The target was the YjbR protein, or possibly a single domain of it. Its binding site lay across a set of strands and the neighboring loops and helices, where arginines sat alongside aromatic and aliphatic side chains.

Target sequence: MSEPADVPPEILGRLRAICRGLPETYEEPAWIGVRWRVRSRTVAHVYVPDLERNPAYARHAVGGEAPTVITFRVPAADLLGLTAAGFPYLRAPWGANVAAAVLGEHTDWDEIAELLTDSYGEQAPKFLAARVTPGGAPRPAV

The starting design was a 67-residue minibinder with two helices: GEEERKAKVAEIKGKKAAAQKRLPILQALYAQAKGRDEKLAEELKSQVSETEDAITDYEQDIYALQN

The two are predicted to dock like this:
């Protein structure tokens, strides 16, 4: 088995900066990539897919390099609207309330921060969620 | 290698199956507590949500390790 590719340090640094603003959120290694959690629930998971095993992401490769993908939680009511906007967003094929985004030079990091804060709001206990942006809904890209 | 990857997929599938068996039990306990013992119902609702989320994580890990 080939070793999973590391998440680019620049992207990881951006994500760490965002997650530091989310109370009691902690980082842990996942089986592939890096995961951020609050209590026992996942807020976000970033990884670089193996394109030979996951060719669905191949169209998002830049210069032949596998894309970096982040997944996060979205309320079911908002999932269709977010993913209908298209690139960089897509529905995660394994989960009902999971969206994915391709990360790279195109990334609007303010928008990613908003989406991860909203994911945190879905996952955290109510008293912790109340300490961040109240009631924000995901917005379609541009 | 490939044998290590297959063994890990099998391990995660086992954890997913165990969580899937627990989920309806937790849901039934929640239904019994709801409206009768609100503190217990909130705890059970939290456990249901955590179990559902764990299943989502397992599905993601399985997907990432195989196609």
């Amino acid at each position: 088995m080939s070793e999973p590719a590391d998440v680019p340090p620049e992207i990881l640094g951006r994500l760490r900066a965002i997650c530091r603003g989310l109370p009691e959120t902690y980082e842990e290694p996942a089986w592939i990539g890096v995961r951020w959690r609050v209590r026992s629930r996942t807020v976000a998971h970033v990884y670089v897919p193996d394109l030979e095993r996951n060719p669905a992401y191949a169209r998002h490769a830049v210069g032949g390099e596998a894309p970096t993908v982040i997944t996060f939680r979205v309320p079911a009511a908002d999932l269709l609207g977010l993913t209908a906007a298209g690139f960089p967003y897509l529905r995660a094929p394994w989960g009902a309330n999971v969206a994915a985004a391709v990360l790279g030079e195109h990334t609007d990091w303010d928008e990613i921060a908003e989406l991860l804060t909203d994911s945190y709001g879905e996952q955290a206990p109510k008293f912790l969620a109340a300490r961040v942006t109240p009631g924000g809904a995901p917005r379609p890209a541009v | 290698g490939e044998e290590e990857r297959k063994a890990k997929v099998a391990e995660i599938k086992g954890k997913k199956a165990a969580a899937q068996k627990r989920l309806p039990i937790l849901q039934a306990l929640y239904a019994q507590a709801k409206g009768r013992d609100e503190k217990l119902a909130e705890e059970l609702k939290s456990q249901v949500s955590e179990t559902e989320d764990a299943i989502t994580d397992y599905e993601q890990d399985i997907y990432a390790l195989q196609n």

Binder helix 2 ran from target R41, T42 and R73 toward target W31, N54 and W94, while helix 1 reached target W31 and R53. All structures and binding effects described here were computed, and would need to be confirmed by experiment. Each mutant was made from the best design up to that point, called the parent sequence, and was compared with it.

The first mutant changed S to H at position 49 in helix 2, where the serine had only grazed target R41. The predicted effect on binding was favorable. The histidine also made only marginal contact with that arginine, so the modelled contacts did not explain the gain. H49 became part of the parent sequence.

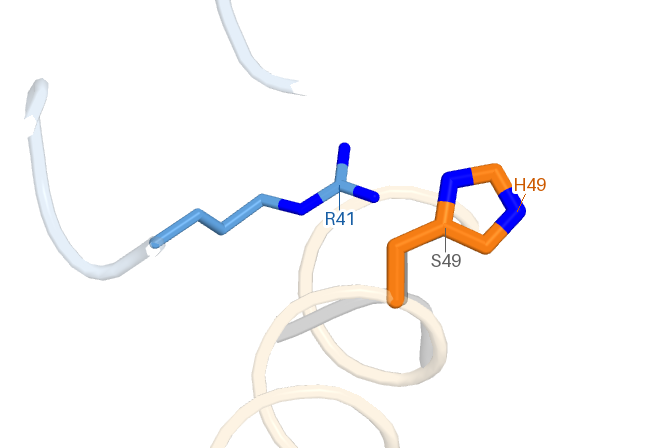
S to H at binder position 49, with the old side chain in gray, the new one in orange and target R41 in blue. The close-ups each come from a single predicted structure, whose polar contacts are dashed; the discussion ignores those that don't recur across predictions.

E to Y at position 50 replaced a helix 2 glutamate that lay against target S40 and R41. This substitution was predicted to be unfavorable for binding. The tyrosine could not be placed with confidence, so any reason is tentative, but a bulky neutral ring may suit the arginine's surroundings less well than an acid. The parent sequence kept E50.

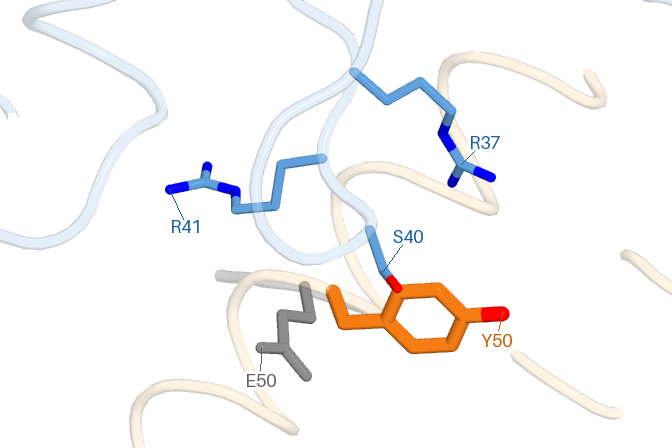
E to Y at binder position 50, with target R37, S40 and R41.

A to L at position 64 enlarged a residue near the end of helix 2 that had only brushed target I32, Y47, R53 and N54. Predicted affinity went up sharply. The leucine rested on target Y47, probably filling hydrophobic space that a methyl group could not reach. Farther along the interface, hydrogen bonds appeared from binder S46 to target R41 and from binder H49 to target Q123. L64 was carried forward.

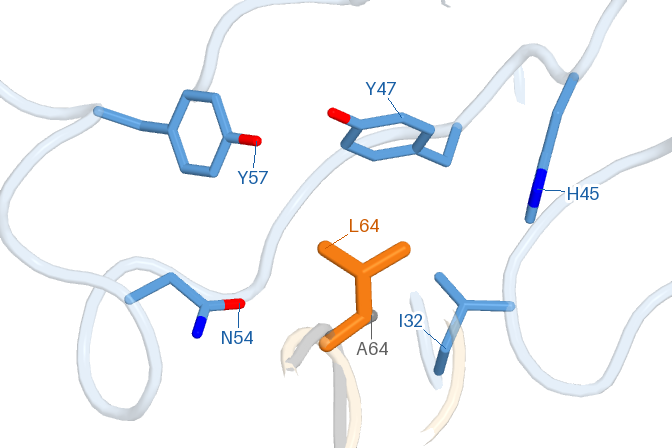
A to L at binder position 64, with target I32, H45, Y47, N54 and Y57.

K to L at position 16 altered a helix 1 lysine that had no lasting contact with the target. When its effect on binding was computed, the call was neutral. The leucine made no steady contact either, as expected of a position outside the interface, and it was not kept.

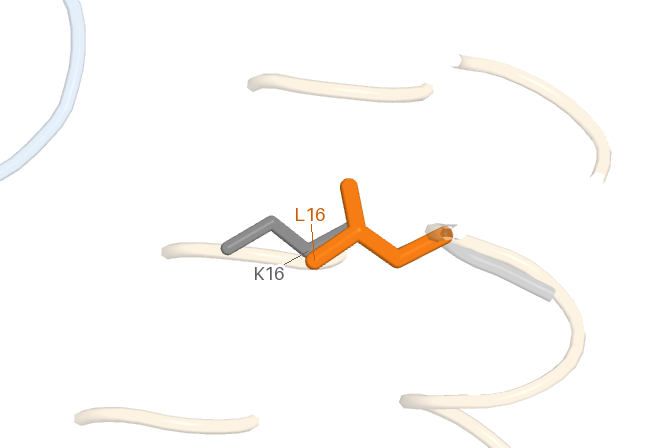
K to L at binder position 16, with no target residue near enough to be drawn.

N to H at position 67 changed the binder's C-terminal residue, which had leaned on target R53 and hydrogen bonded to its backbone. According to the model, this likely weakened binding greatly. The histidine lay against target N54 instead and bonded to it through the binder backbone, while binder S46 and H49 lost their hydrogen bonds to target R41 and Q123. A new attachment at the tip may have shifted the whole helix. The parent sequence was unchanged.

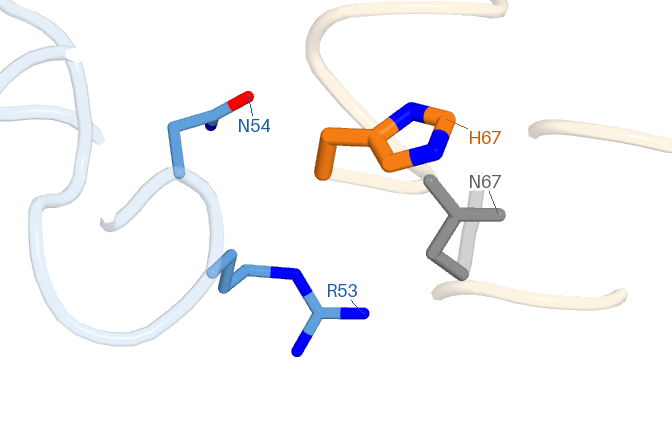
N to H at binder position 67, with the old binder overlaid on the new pose, beside target R53 and N54.

L to S at position 64 put a small polar residue in place of the leucine resting on target Y47. The computed effect on binding was strongly unfavorable. Like the earlier alanine, serine only skimmed target I32, Y47, R53 and N54, and the hydrogen bonds from binder S46 and H49 disappeared. The position appeared to need more nonpolar bulk, and L64 stayed.

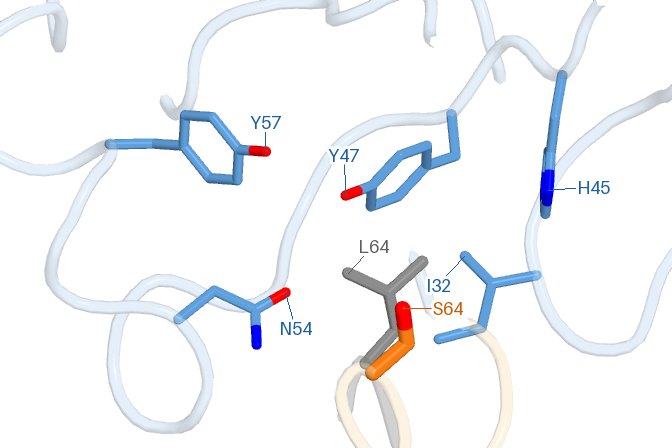
L to S at binder position 64, with target I32, H45, Y47, N54 and Y57.

D to Y at position 61 removed a helix 2 aspartate that touched target W31 and formed a salt bridge with target R35. The substitution was predicted to be neutral for binding. Tyrosine kept the tryptophan contact but gave up the salt bridge. Some contacts elsewhere loosened, and binder K45 came close to the like charge of target K126. The ring may have made up for these costs, or the bridge may have contributed little. D61 was retained.

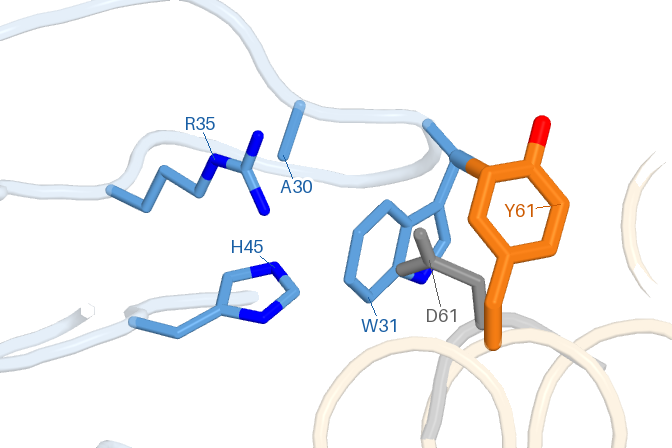
D to Y at binder position 61, with target A30, W31, R35 and H45.

A double mutant combined E to D at position 50 with D to T at position 53. In the parent sequence, E50 hydrogen bonded to target S40, while D53 lay against target R41, paired with target R73 and hydrogen bonded to target Q123 and the target T42 backbone. Evaluated together, the substitutions were predicted to be unfavorable for binding. Binder D50 kept the serine bond and added a salt bridge to target R41. Binder T53 hydrogen bonded to target R73 and Q123 but lacked the charge pairing and the backbone bond. That loss was a plausible cause, although neither substitution was isolated and other contacts also moved. The pair was not adopted.

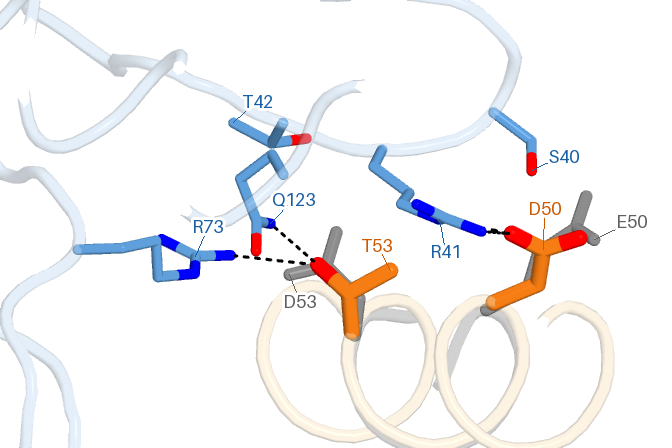
E to D at binder position 50 and D to T at position 53, with target S40, R41, T42, R73 and Q123.

The next mutant paired R to E at position 5 with L to S at position 64. The helix 1 arginine had sat against the similarly charged target R53, and the leucine against target Y47. From what the model said, the combination likely diminished binding. Binder E5 formed a salt bridge with target R53, which binder E2 then lost, and touched target M1. Binder S64 met target I32 in place of Y47. The drop was milder than with serine alone, so the glutamate may have offset some of the cost, but neither substitution was kept.

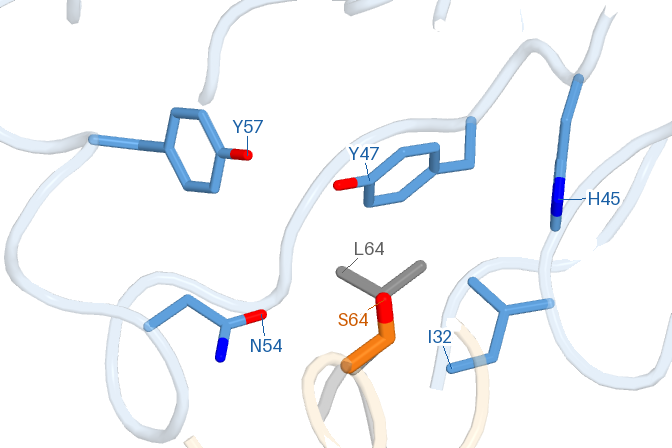
L to S at binder position 64 in the double mutant, with target I32, H45, Y47, N54 and Y57.

Q to G at position 66 removed a side chain from the binder's C-terminal loop that had made only glancing contact with target R53 and N54. The expected effect on binding was favorable. Glycine merely brushed target R53, so no new contact accounted for the result, though a more flexible backbone may have helped the tail settle. G66 joined the parent sequence.

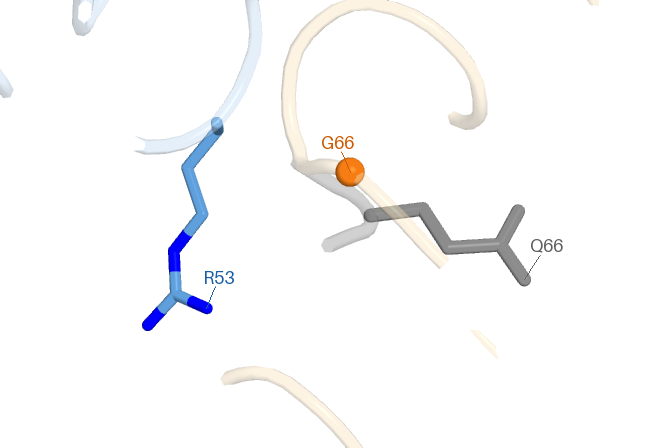
Q to G at binder position 66, with target R53.

L to P at position 64 replaced a leucine that by then touched both target I32 and Y47. This was predicted to be highly unfavorable for binding. Proline still reached both residues, and its backbone hydrogen bonded to target N54, but binder S46 lost its bonds to target R41 and binder D57 no longer lay against target R35. Lacking an amide hydrogen, proline probably distorted the end of helix 2. The leucine remained.

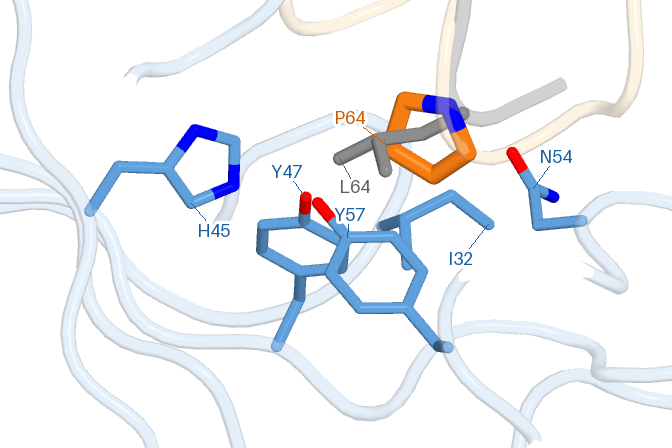
L to P at binder position 64, with target I32, H45, Y47, N54 and Y57.

R to V at position 5 took away the positive side chain that lay against target R53. Predicted affinity stayed flat. Valine touched target M1 and R53 without bringing like charges together, which suggested that the repulsion had cost little. The parent sequence kept R5.

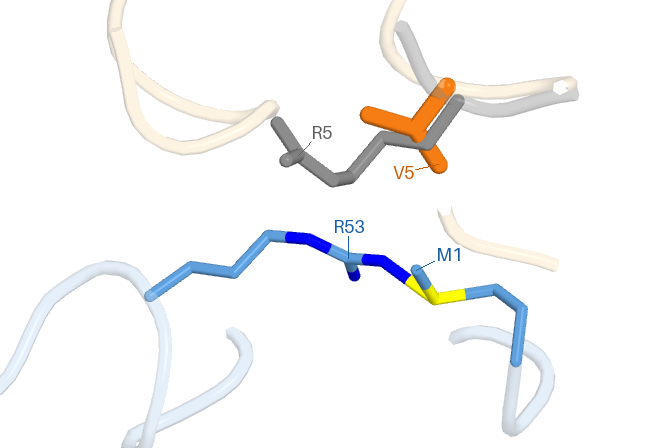
R to V at binder position 5, with target M1 and R53.

Another double mutant combined E to D at position 50 with E to A at position 59. These helix 2 glutamates had rested on target S40 and W94, respectively. The effect on binding was computed, and the call was favorable. Binder D50 formed a salt bridge with target R41, binder H49 gained a hydrogen bond to the same arginine, and binder A59 scarcely reached target W94. Better engagement of the arginine was a plausible reason, but neither substitution was tested alone. Both were carried forward.

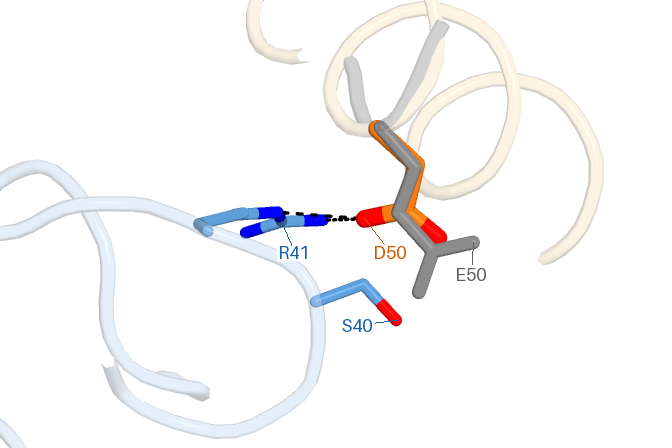
E to D at binder position 50, with target S40 and R41.

Y to F at position 63 removed the hydroxyl from a helix 2 residue that lay against target N54, P93 and W94 and bonded to the asparagine through its backbone. By the model's account, this likely had no effect on binding. Phenylalanine preserved all of these contacts, so the ring and backbone seemed to do the work. Y63 stayed in place.

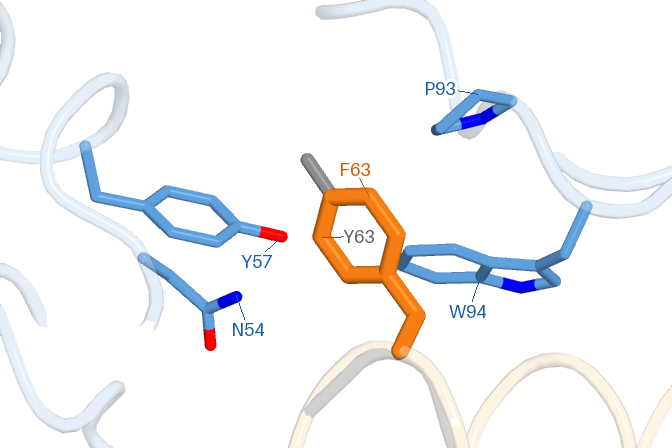
Y to F at binder position 63, with target N54, Y57, P93 and W94.

D to M at position 53 exchanged the aspartate that engaged target R41, T42, R73 and Q123 for a longer, nonpolar residue. The predicted effect on binding was strongly unfavorable. Methionine kept only the contact with target R41, and other interactions faded, including the bond from binder H49 to target Q123. Together with the threonine mutant, this suggested that the polar niche needed a carboxylate to balance charge and accept hydrogen bonds. D53 was retained.

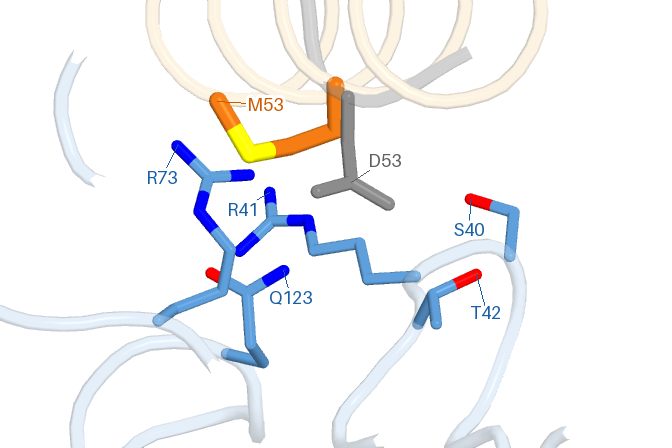
D to M at binder position 53, with target S40, R41, T42, R73 and Q123.

A to R at position 59 lengthened a side chain that had hardly reached target W94. The substitution was computed to be neutral for binding. Arginine lay against the tryptophan, as the original glutamate had, so touching that ring from this position apparently added little. The parent sequence kept A59.

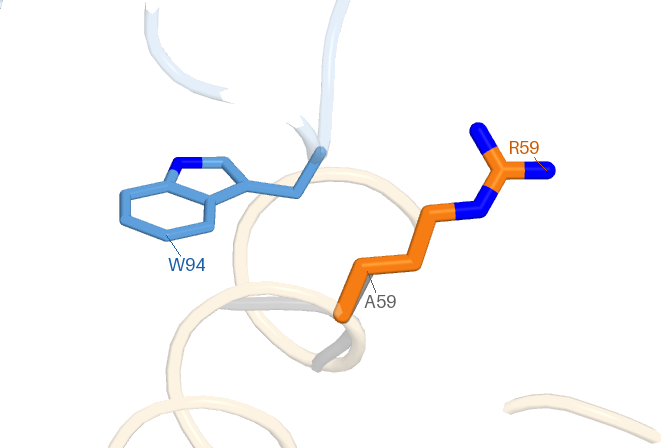
A to R at binder position 59, with target W94.

R to V at position 5 was then combined with L to F at position 64. The arginine had touched target M1 and R53, and the leucine target I32 and Y47. Predicted affinity went down. Valine kept the same partners, while phenylalanine met target Y47 and W94 but left I32. Binder I12, D57 and Q60 also lost close contact with target W31, R35 and H45, respectively. Because valine alone had been neutral in an earlier parent sequence, an ill-fitting ring was the likelier cause. Neither substitution was kept.

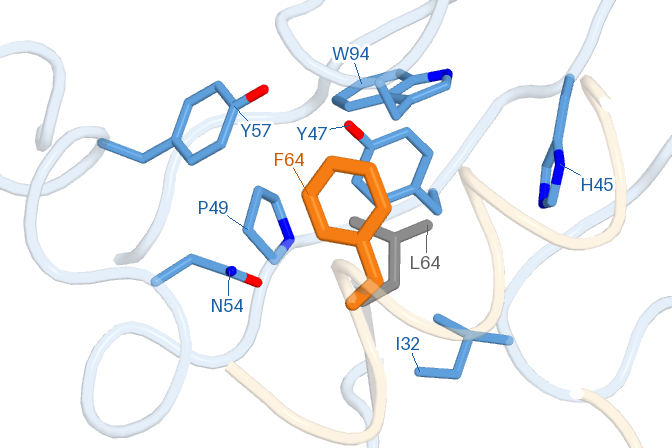
L to F at binder position 64, with target I32, H45, Y47, P49, N54, Y57 and W94.

D to S at position 57 replaced a helix 2 aspartate that formed salt bridges with target R35 and R73 and a hydrogen bond with target T42. On evaluation, the predicted effect on binding was neutral. Serine hydrogen bonded to target T42 and R73, which may have sufficed while binder D53 and D61 supplied negative charge nearby. D57 remained.

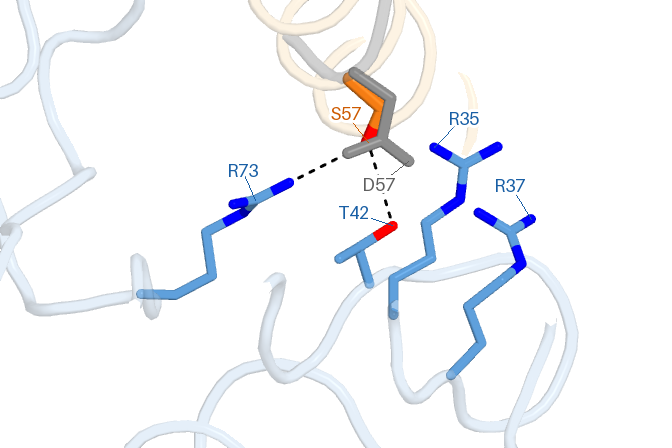
D to S at binder position 57, with target R35, R37, T42 and R73.

L to R at position 64 put a charged side chain where leucine had nestled against target I32 and Y47. From what the model said, this likely diminished binding by a large margin. Arginine touched target H45 and Y47 and hydrogen bonded to the histidine, but it came close to target R35, which lost its salt bridge to binder D57. A positive charge was probably costly in a largely nonpolar spot beside another arginine. The substitution was not adopted.

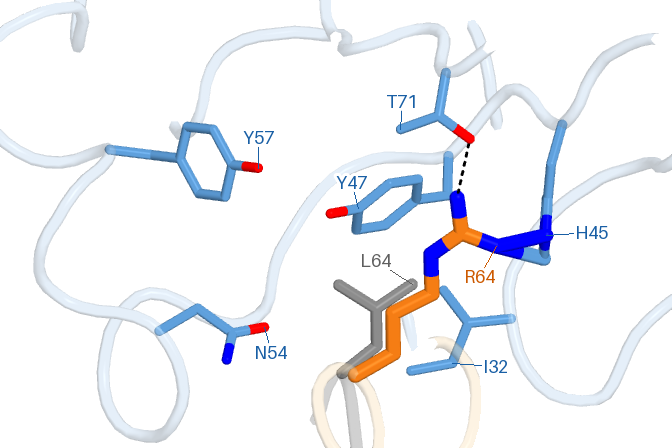
L to R at binder position 64, with target I32, H45, Y47, N54, Y57 and T71.

The best design overall carried S to H at position 49, E to D at position 50, E to A at position 59, A to L at position 64 and Q to G at position 66. It was predicted to bind far better than the starting design, and its interface was modelled with confidence.

Final sequence: GEEERKAKVAEIKGKKAAAQKRLPILQALYAQAKGRDEKLAEELKSQVHDTEDAITDYAQDIYLLGN

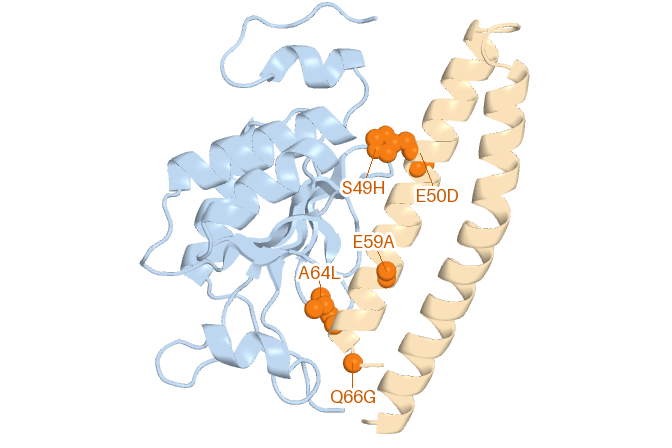
The whole final complex, with the target in pale blue, the binder in pale orange and the side chains that differ from the start as orange spheres.

The predictions favored a binder anchored through helix 2 at positions 53 and 64. Position 53 called for an aspartate facing target R73, Q123 and the T42 backbone. Position 64 called for a medium-sized, helix-compatible aliphatic residue against target I32 and Y47, with leucine the best of those tried. Around these anchors, the predictions favored histidine at binder position 49, aspartate at 50 together with alanine at 59, and a tail ending in glycine and asparagine. Either aromatic ring tried at binder position 63 served against target P93 and W94. Binder Q60 hydrogen bonded to target H45, T71 and W94 but was never varied, and binder positions 5, 16, 57 and 61 tolerated the single substitutions tried. The choices predicted to be worth avoiding were an uncharged residue at 53, tyrosine at 50, histidine at 67, and a small residue, proline, arginine or probably phenylalanine at 64.